Biochemist: An arginine sits among the hydrophobic side chains of a helical face on our target, Mini-ribonuclease 3 from Bacillota.

The target reads: MLREYPAVVLAYIGDAVFELLVRTHIVTAGPRKVSDIHHDTVELVKAQTQAQLTRQLYHELSEAEQDIVRRGRNAKSTPPRHADPEDYQLSTGFEALLGYLYLKGDEERLLYLVNQALSEF

The starting minibinder reads: SELLEELAELAARMTEAFDEVDEAIENGDEDFETEDDVEEEFEEFDEELDDIAAESEDDDDADEVIFIVEELKRLRRRMLEFLALLLRLRRAQ

The predicted pose of the binder on its target:
Amino acid sequence: MLREYPAVVLAYIGDAVFELLVRTHIVTAGPRKVSDIHHDTVELVKAQTQAQLTRQLYHELSEAEQDIVRRGRNAKSTPPRHADPEDYQLSTGFEALLGYLYLKGDEERLLYLVNQALSEF
Amino acid sequence: SELLEELAELAARMTEAFDEVDEAIENGDEDFETEDDVEEEFEEFDEELDDIAAESEDDDDADEVIFIVEELKRLRRRMLEFLALLLRLRRAQ
Repeated sequence: MLREYPAVVLAYIGDAVFELLVRTHIVTAGPRKVSDIHHDTVELVKAQTQAQLTRQLYHELSEAEQDIVRRGRNAKSTPPRHADPEDYQLSTGFEALLGYLYLKGDEERLLYLVNQALSEF
Repeated sequence: SELLEELAELAARMTEAFDEVDEAIENGDEDFETEDDVEEEFEEFDEELDDIAAESEDDDDADEVIFIVEELKRLRRRMLEFLALLLRLRRAQ
């Protein structure tokens, strides 16, 4: 089942999904200069931002969701050069959760979590 | 499995390409003036996905690999749709 997929696979898919959904939201939320979309997206998708959000949401996650986050935290071995390692690991956990929800087809839960990230902006 | 790991790496490369093309369009890069220019940048991913699906025919993971291949193809199309929208918005501004 999807929970048993390698966490690395889930995290990379979740990364792609999150980037797409965030950019789509920014473009559709109101009039926007095209030149500003990338900059606004970068702030939301940063490992530090994702890690902070995950810490805030963790207790709202089910046991199954928390398990996915823990597995994702342990999946990637090489953080980006400028990322705090703990933030990077936790952001990978968040991305693994998003990838899981996307593949599961749980769009309601997926969009709920993404909207929590977007409420910071 | 090795094929699932290849799919993970392909997803990462596809996301990097998405970010790079998005930024290039936003900056008015001449290399990305049309939808065909954008599609060209993503052509290799579709071919690689097909290759991975073909390799999986004899693999114990075939069902999982095929499922992920189809989902990544769908995600690739959604990325291209977003980038096409971005091109149209740039032209309007």

How does the binder meet it?

Structural biologist: Mainly through its first and third helices, with acidic residues beside that arginine, target R23. All structures and binding effects here are computed, not measured.

Biochemist: What does the first step, D22E+L86P, do?

Structural biologist: Binder D22 forms a salt bridge with target R23, and L86 rests on target V34. The pair is predicted to destabilize the complex greatly, leaving no reliable binding mode. Proline probably disrupts the third helix, though the substitutions aren't tested separately.

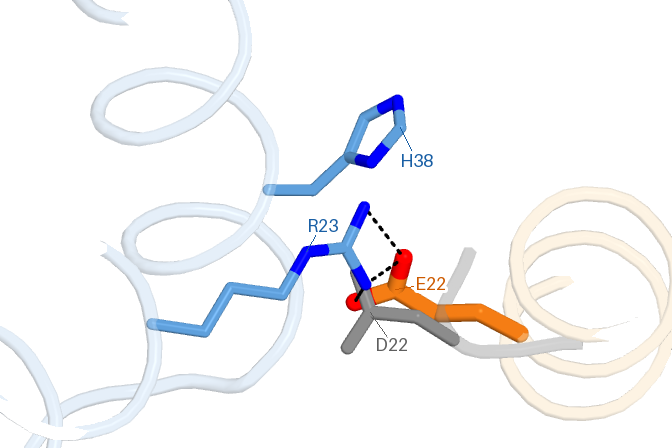
D22E near target R23 and H38, with the old side chain gray, the new orange and target residues blue. The close-ups each come from a single predicted structure, whose polar contacts are dashed; the description keeps to bonds found in a majority of the models.

Biochemist: And I68Y+F82L?

Structural biologist: Binder I68 contacts target Y5, I13 and L103, while F82 covers target L20, R23, T24 and V27. The predicted loss is large, with no dependable placement. Tyrosine may crowd one patch while leucine underfills the other.

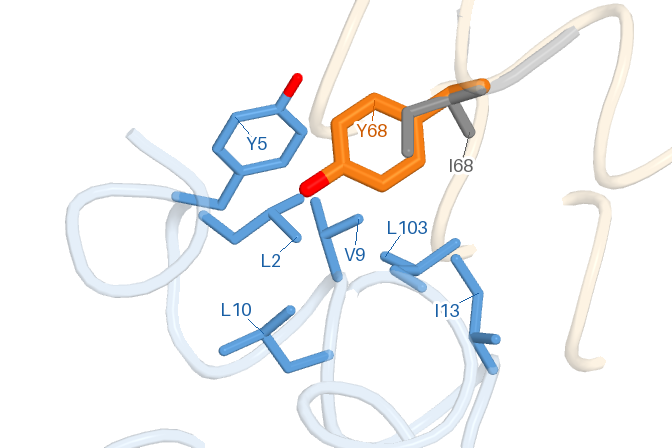
I68Y, overlaid on the parent's pose, among target L2, Y5, V9, L10, I13 and L103.

Biochemist: What about A12G+E71K?

Structural biologist: Binder A12 touches target Y12, and E71 touches target L103. This step is predicted to stabilize the complex and becomes the parent sequence. G12 only grazes Y12, but K71 lies against both L103 and target Y102, hydrogen-bonding to the latter through its own backbone. Binder D19 also gains a hydrogen bond to target H38. Lysine's long aliphatic stem may suit this patch, though glycine could contribute.

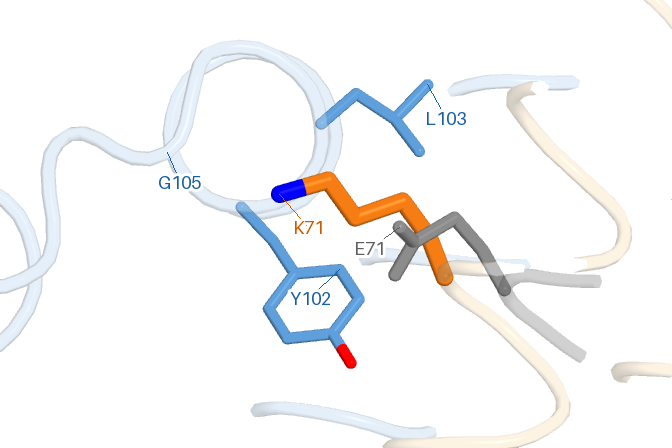
E71K beside target Y102, L103 and G105.

Biochemist: Next, L4E+F82L?

Structural biologist: Binder L4 brushes target V9, and F82 now covers target R23, T24 and V27. A large loss is predicted, and the binder's position becomes uncertain. Both steps containing F82L fare badly, suggesting the ring matters without isolating it.

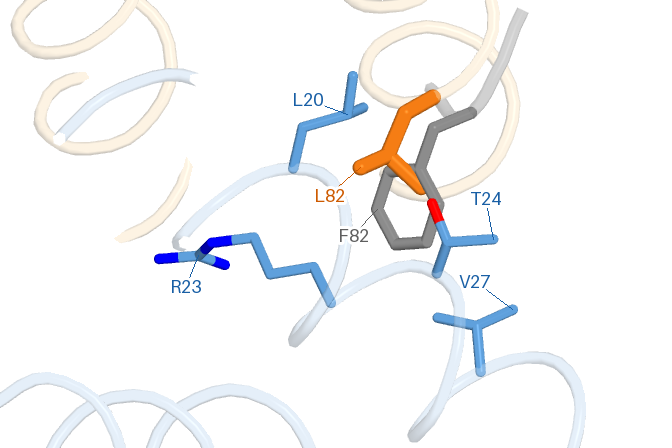
F82L facing target L20, R23, T24 and V27.

Biochemist: How does L4A+E23L+E64M fare?

Structural biologist: Besides L4's light contact, binder E23 meets target H38, and E64 meets target Y5. Together they give a predicted gain, making this the parent sequence. A4 nestles against target Y5 and P6, L23 keeps H38, and M64 reaches target L2 as well as Y5. Binder F82 also regains target L20. A smaller residue and two uncharged ones plausibly allow closer packing, but the credit is shared.

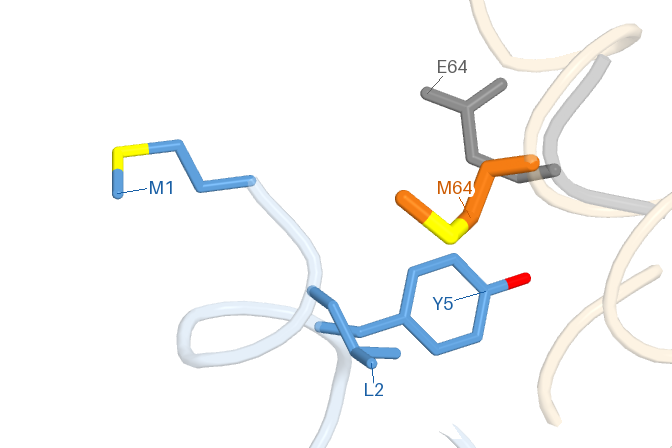
E64M beside target M1, L2 and Y5.

Biochemist: What if we reverse charges with D19R+R74E?

Structural biologist: Binder D19 pairs with target R23 but sits near the like-charged target E19; R74 skims target Y102. Predicted stability is essentially unchanged, so the parent sequence stays. R19 bridges to target D15 and E19, apparently trading one favorable pairing for another, while E74 remains peripheral.

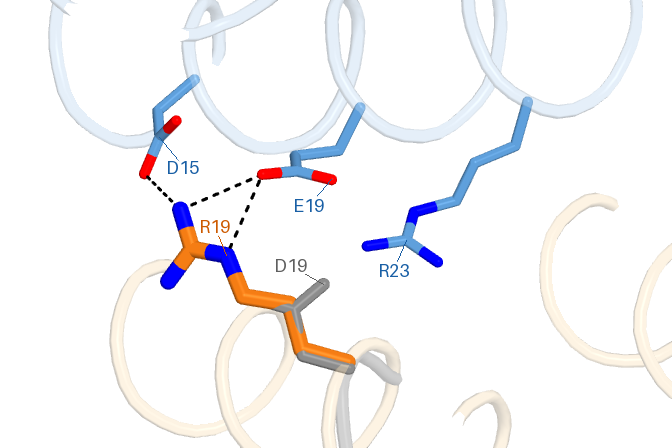
D19R with target D15, E19 and R23.

Biochemist: And A17G+R91A?

Structural biologist: Neither binder residue contacts the target consistently. The prediction is neutral, and neither substitution is kept. The replacements also stay clear of the target, which probably explains it.

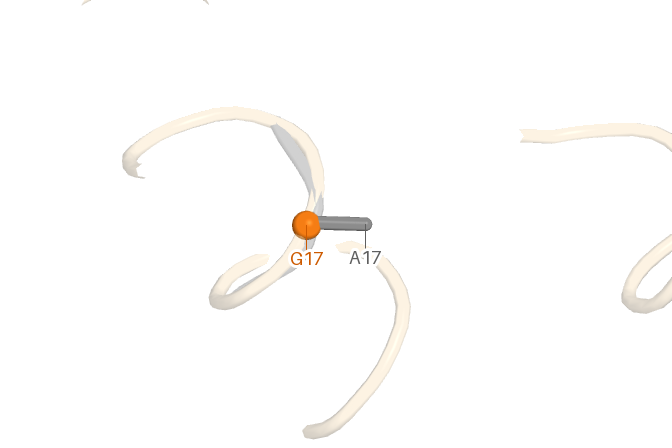
A17G, with no target residue close enough to draw.

Biochemist: What comes of L23H+L75V+R78V?

Structural biologist: Binder L23 touches target H38, L75 contacts target V17 and Y102, and R78 forms a salt bridge with target E107. They are predicted to destabilize the complex severely. H23 retains H38, V75 loses V17 and a backbone hydrogen bond to Y102, and V78 exchanges the bridge for target L20. Valine's short reach and modest helix propensity may both hurt.

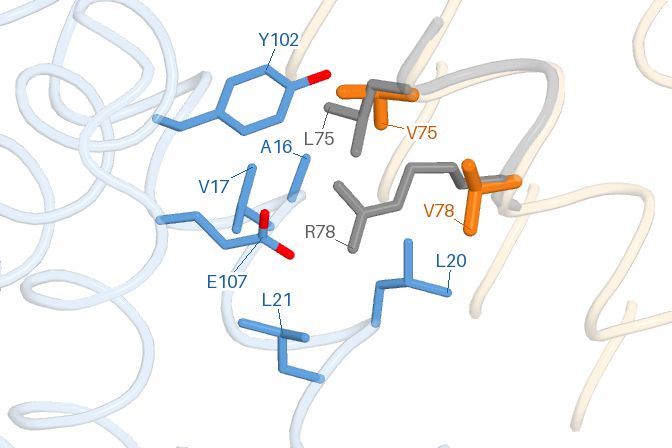
L75V and R78V among target A16, V17, L20, L21, Y102 and E107.

Biochemist: Then R78L+F82Y?

Structural biologist: Binder R78 has that bridge, and F82 its patch around target R23. Neither gain nor loss is predicted, so the parent sequence stands. L78 leans on target L20, and Y82 preserves the ring's contacts. The bridge seems replaceable, perhaps by hydrophobic packing.

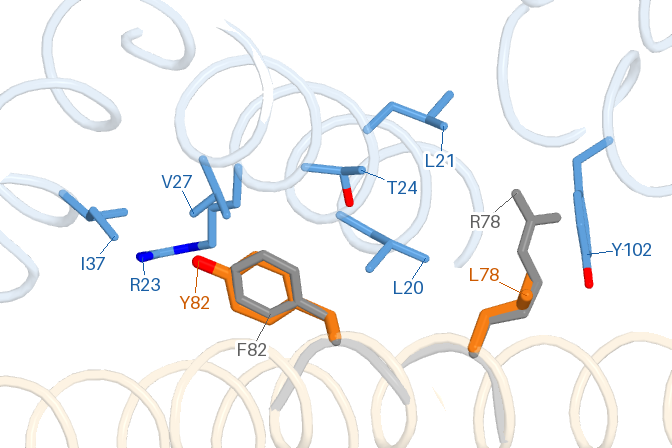
F82Y and R78L near target L20, L21, R23, T24, V27, I37 and Y102.

Biochemist: What does F18Q+L23E+F82H do?

Structural biologist: Binder F18 lies across target E19, L20 and R23, with F82 alongside and L23 on target H38. It brings a large predicted loss. Q18 hardly reaches L20, E23 has no lasting contact, and H82 loses target T24. Polar replacements probably cover this largely hydrophobic surface poorly.

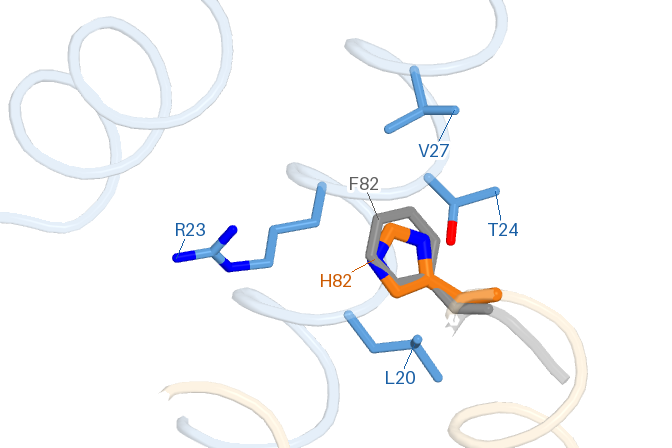
F82H against target L20, R23, T24 and V27.

Biochemist: And D19R+D22S+R78L?

Structural biologist: Binder D19 and D22 both pair with target R23, and R78 with target E107. Predicted stability holds level, and nothing is carried forward. R19 turns to target D15 and E19, S22 hydrogen-bonds to R23, and L78 meets target L20. Binder E26 picks up a salt bridge to R23, possibly compensating.

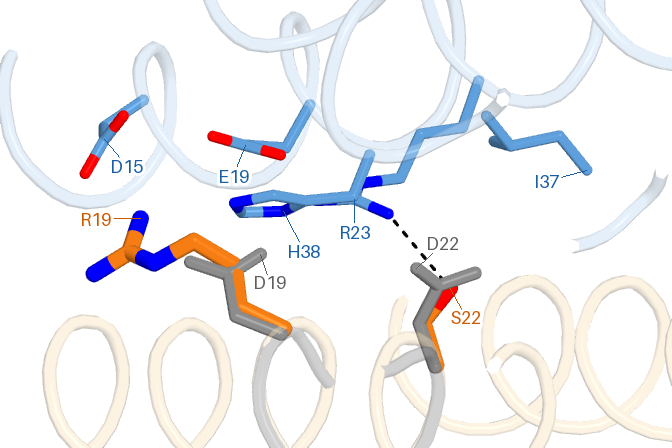
D19R and D22S near target D15, E19, R23, I37 and H38.

Biochemist: How about F18M+D61E+L86I?

Structural biologist: Binder F18 covers target E19, L20 and R23, loop residue D61 grazes target Y5, and L86 meets target V34. The step is predicted to destabilize the complex sharply, with no convincing arrangement. Losing the ring or branching the side chain at 86 could spoil the fit.

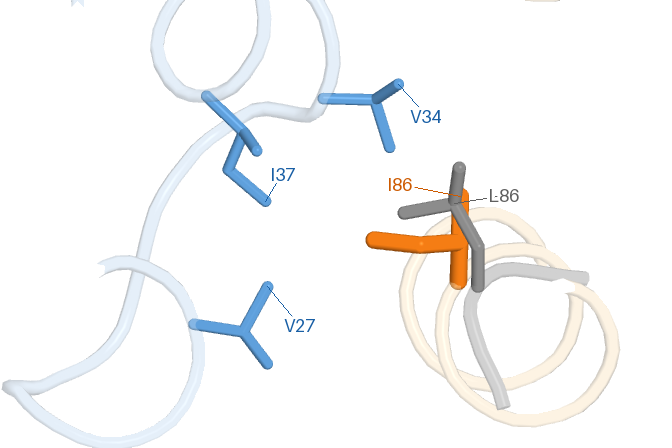
L86I near target V27, V34 and I37.

Biochemist: What of D19R+F82Y?

Structural biologist: Binder D19 and F82 both engage target R23. No appreciable change is predicted, so the parent sequence remains. R19 again finds target D15 and E19, and Y82 keeps the same neighbors; its hydroxyl seems to add little.

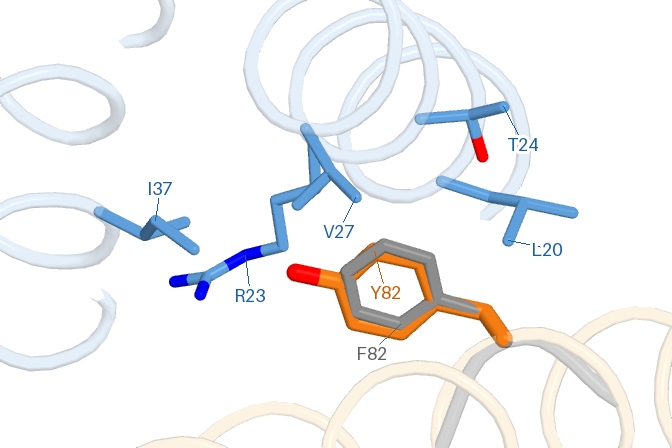
F82Y beside target L20, R23, T24, V27 and I37.

Biochemist: And T15V+L75E+L89M?

Structural biologist: Binder T15 touches target A16, L75 contacts target V17 and Y102, and L89 brushes target V27 and V34. The predicted loss is heavy, without a trustworthy binding mode. Burying glutamate against V17 is a plausible cause, though not an isolated one.

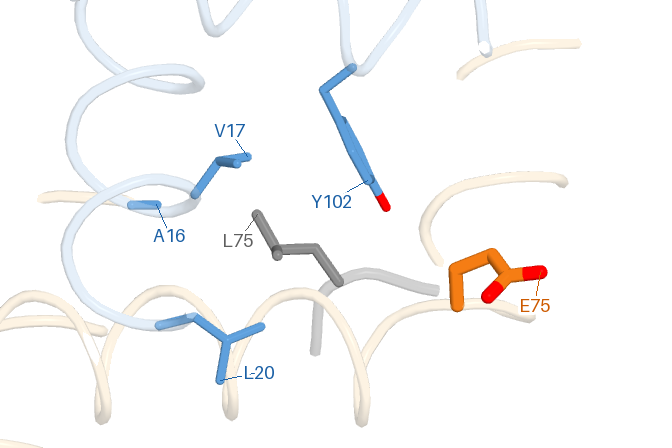
L75E, overlaid on the parent's pose, near target A16, V17, L20 and Y102.

Biochemist: What happens with F67H+F82Y?

Structural biologist: Binder F67 rests on target L103, and F82 on its usual patch. The predicted effect is negligible, and neither is retained. H67 hydrogen-bonds to the backbone of L103, perhaps offsetting lost packing, while Y82 again mimics phenylalanine.

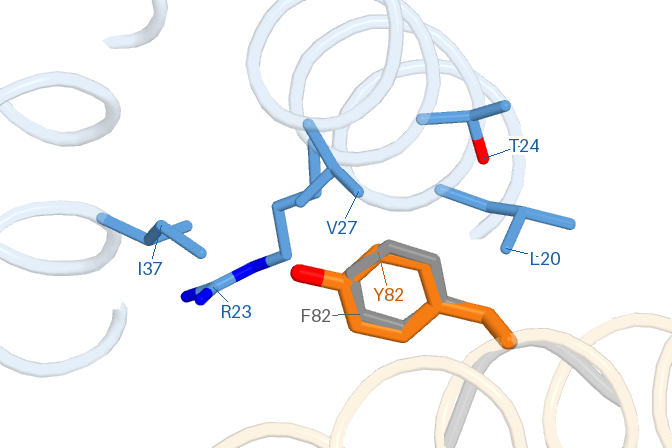
F82Y with target L20, R23, T24, V27 and I37.

Biochemist: And A4W+D61F+Q93Y?

Structural biologist: Binder A4 fits against target Y5 and P6, D61 skims Y5, and Q93 hydrogen-bonds to the backbone of target R32 and V34. A large predicted loss follows, with no settled placement. Tryptophan may be too bulky, or tyrosine may forfeit those bonds.

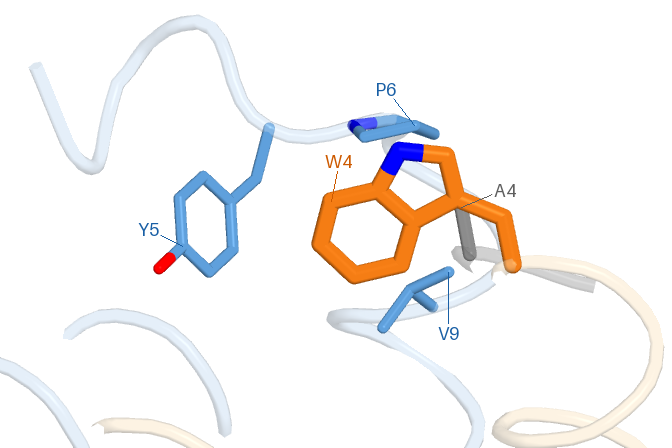
A4W beside target Y5, P6 and V9.

Biochemist: Which design comes out best?

Structural biologist: The one carrying L4A+A12G+E23L+E64M+E71K, a large predicted gain over the start, with a confidently modelled interface.

Its sequence is: SELAEELAELAGRMTEAFDEVDLAIENGDEDFETEDDVEEEFEEFDEELDDIAAESEDDDDADMVIFIVEKLKRLRRRMLEFLALLLRLRRAQ

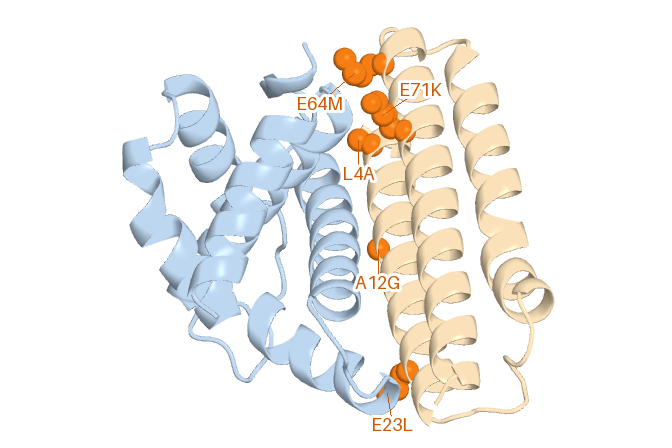
The final complex, with the target pale blue, the binder pale orange and side chains differing from the start as orange spheres.

Biochemist: So what does this target want?

Structural biologist: The predictions favor hydrophobic coverage, though every inference rests on combined substitutions. Around target L20 and R23, they favor binder F18 and either phenylalanine or tyrosine at 82. Binder L75 covers target V17, I68 meets target Y5 and L103, and L86 covers target V34. The gains come with small residues at binder positions 4 and 12, leucine at 23, methionine at 64 and lysine at 71.

Individual salt bridges look more negotiable: binder 19 tolerates aspartate or arginine, 22 aspartate or serine, and 78 arginine or leucine. The predictions argue against proline within the third helix, smaller or polar replacements for F18 and L75, leucine or histidine at 82, and bulky aromatics at 4 or 68.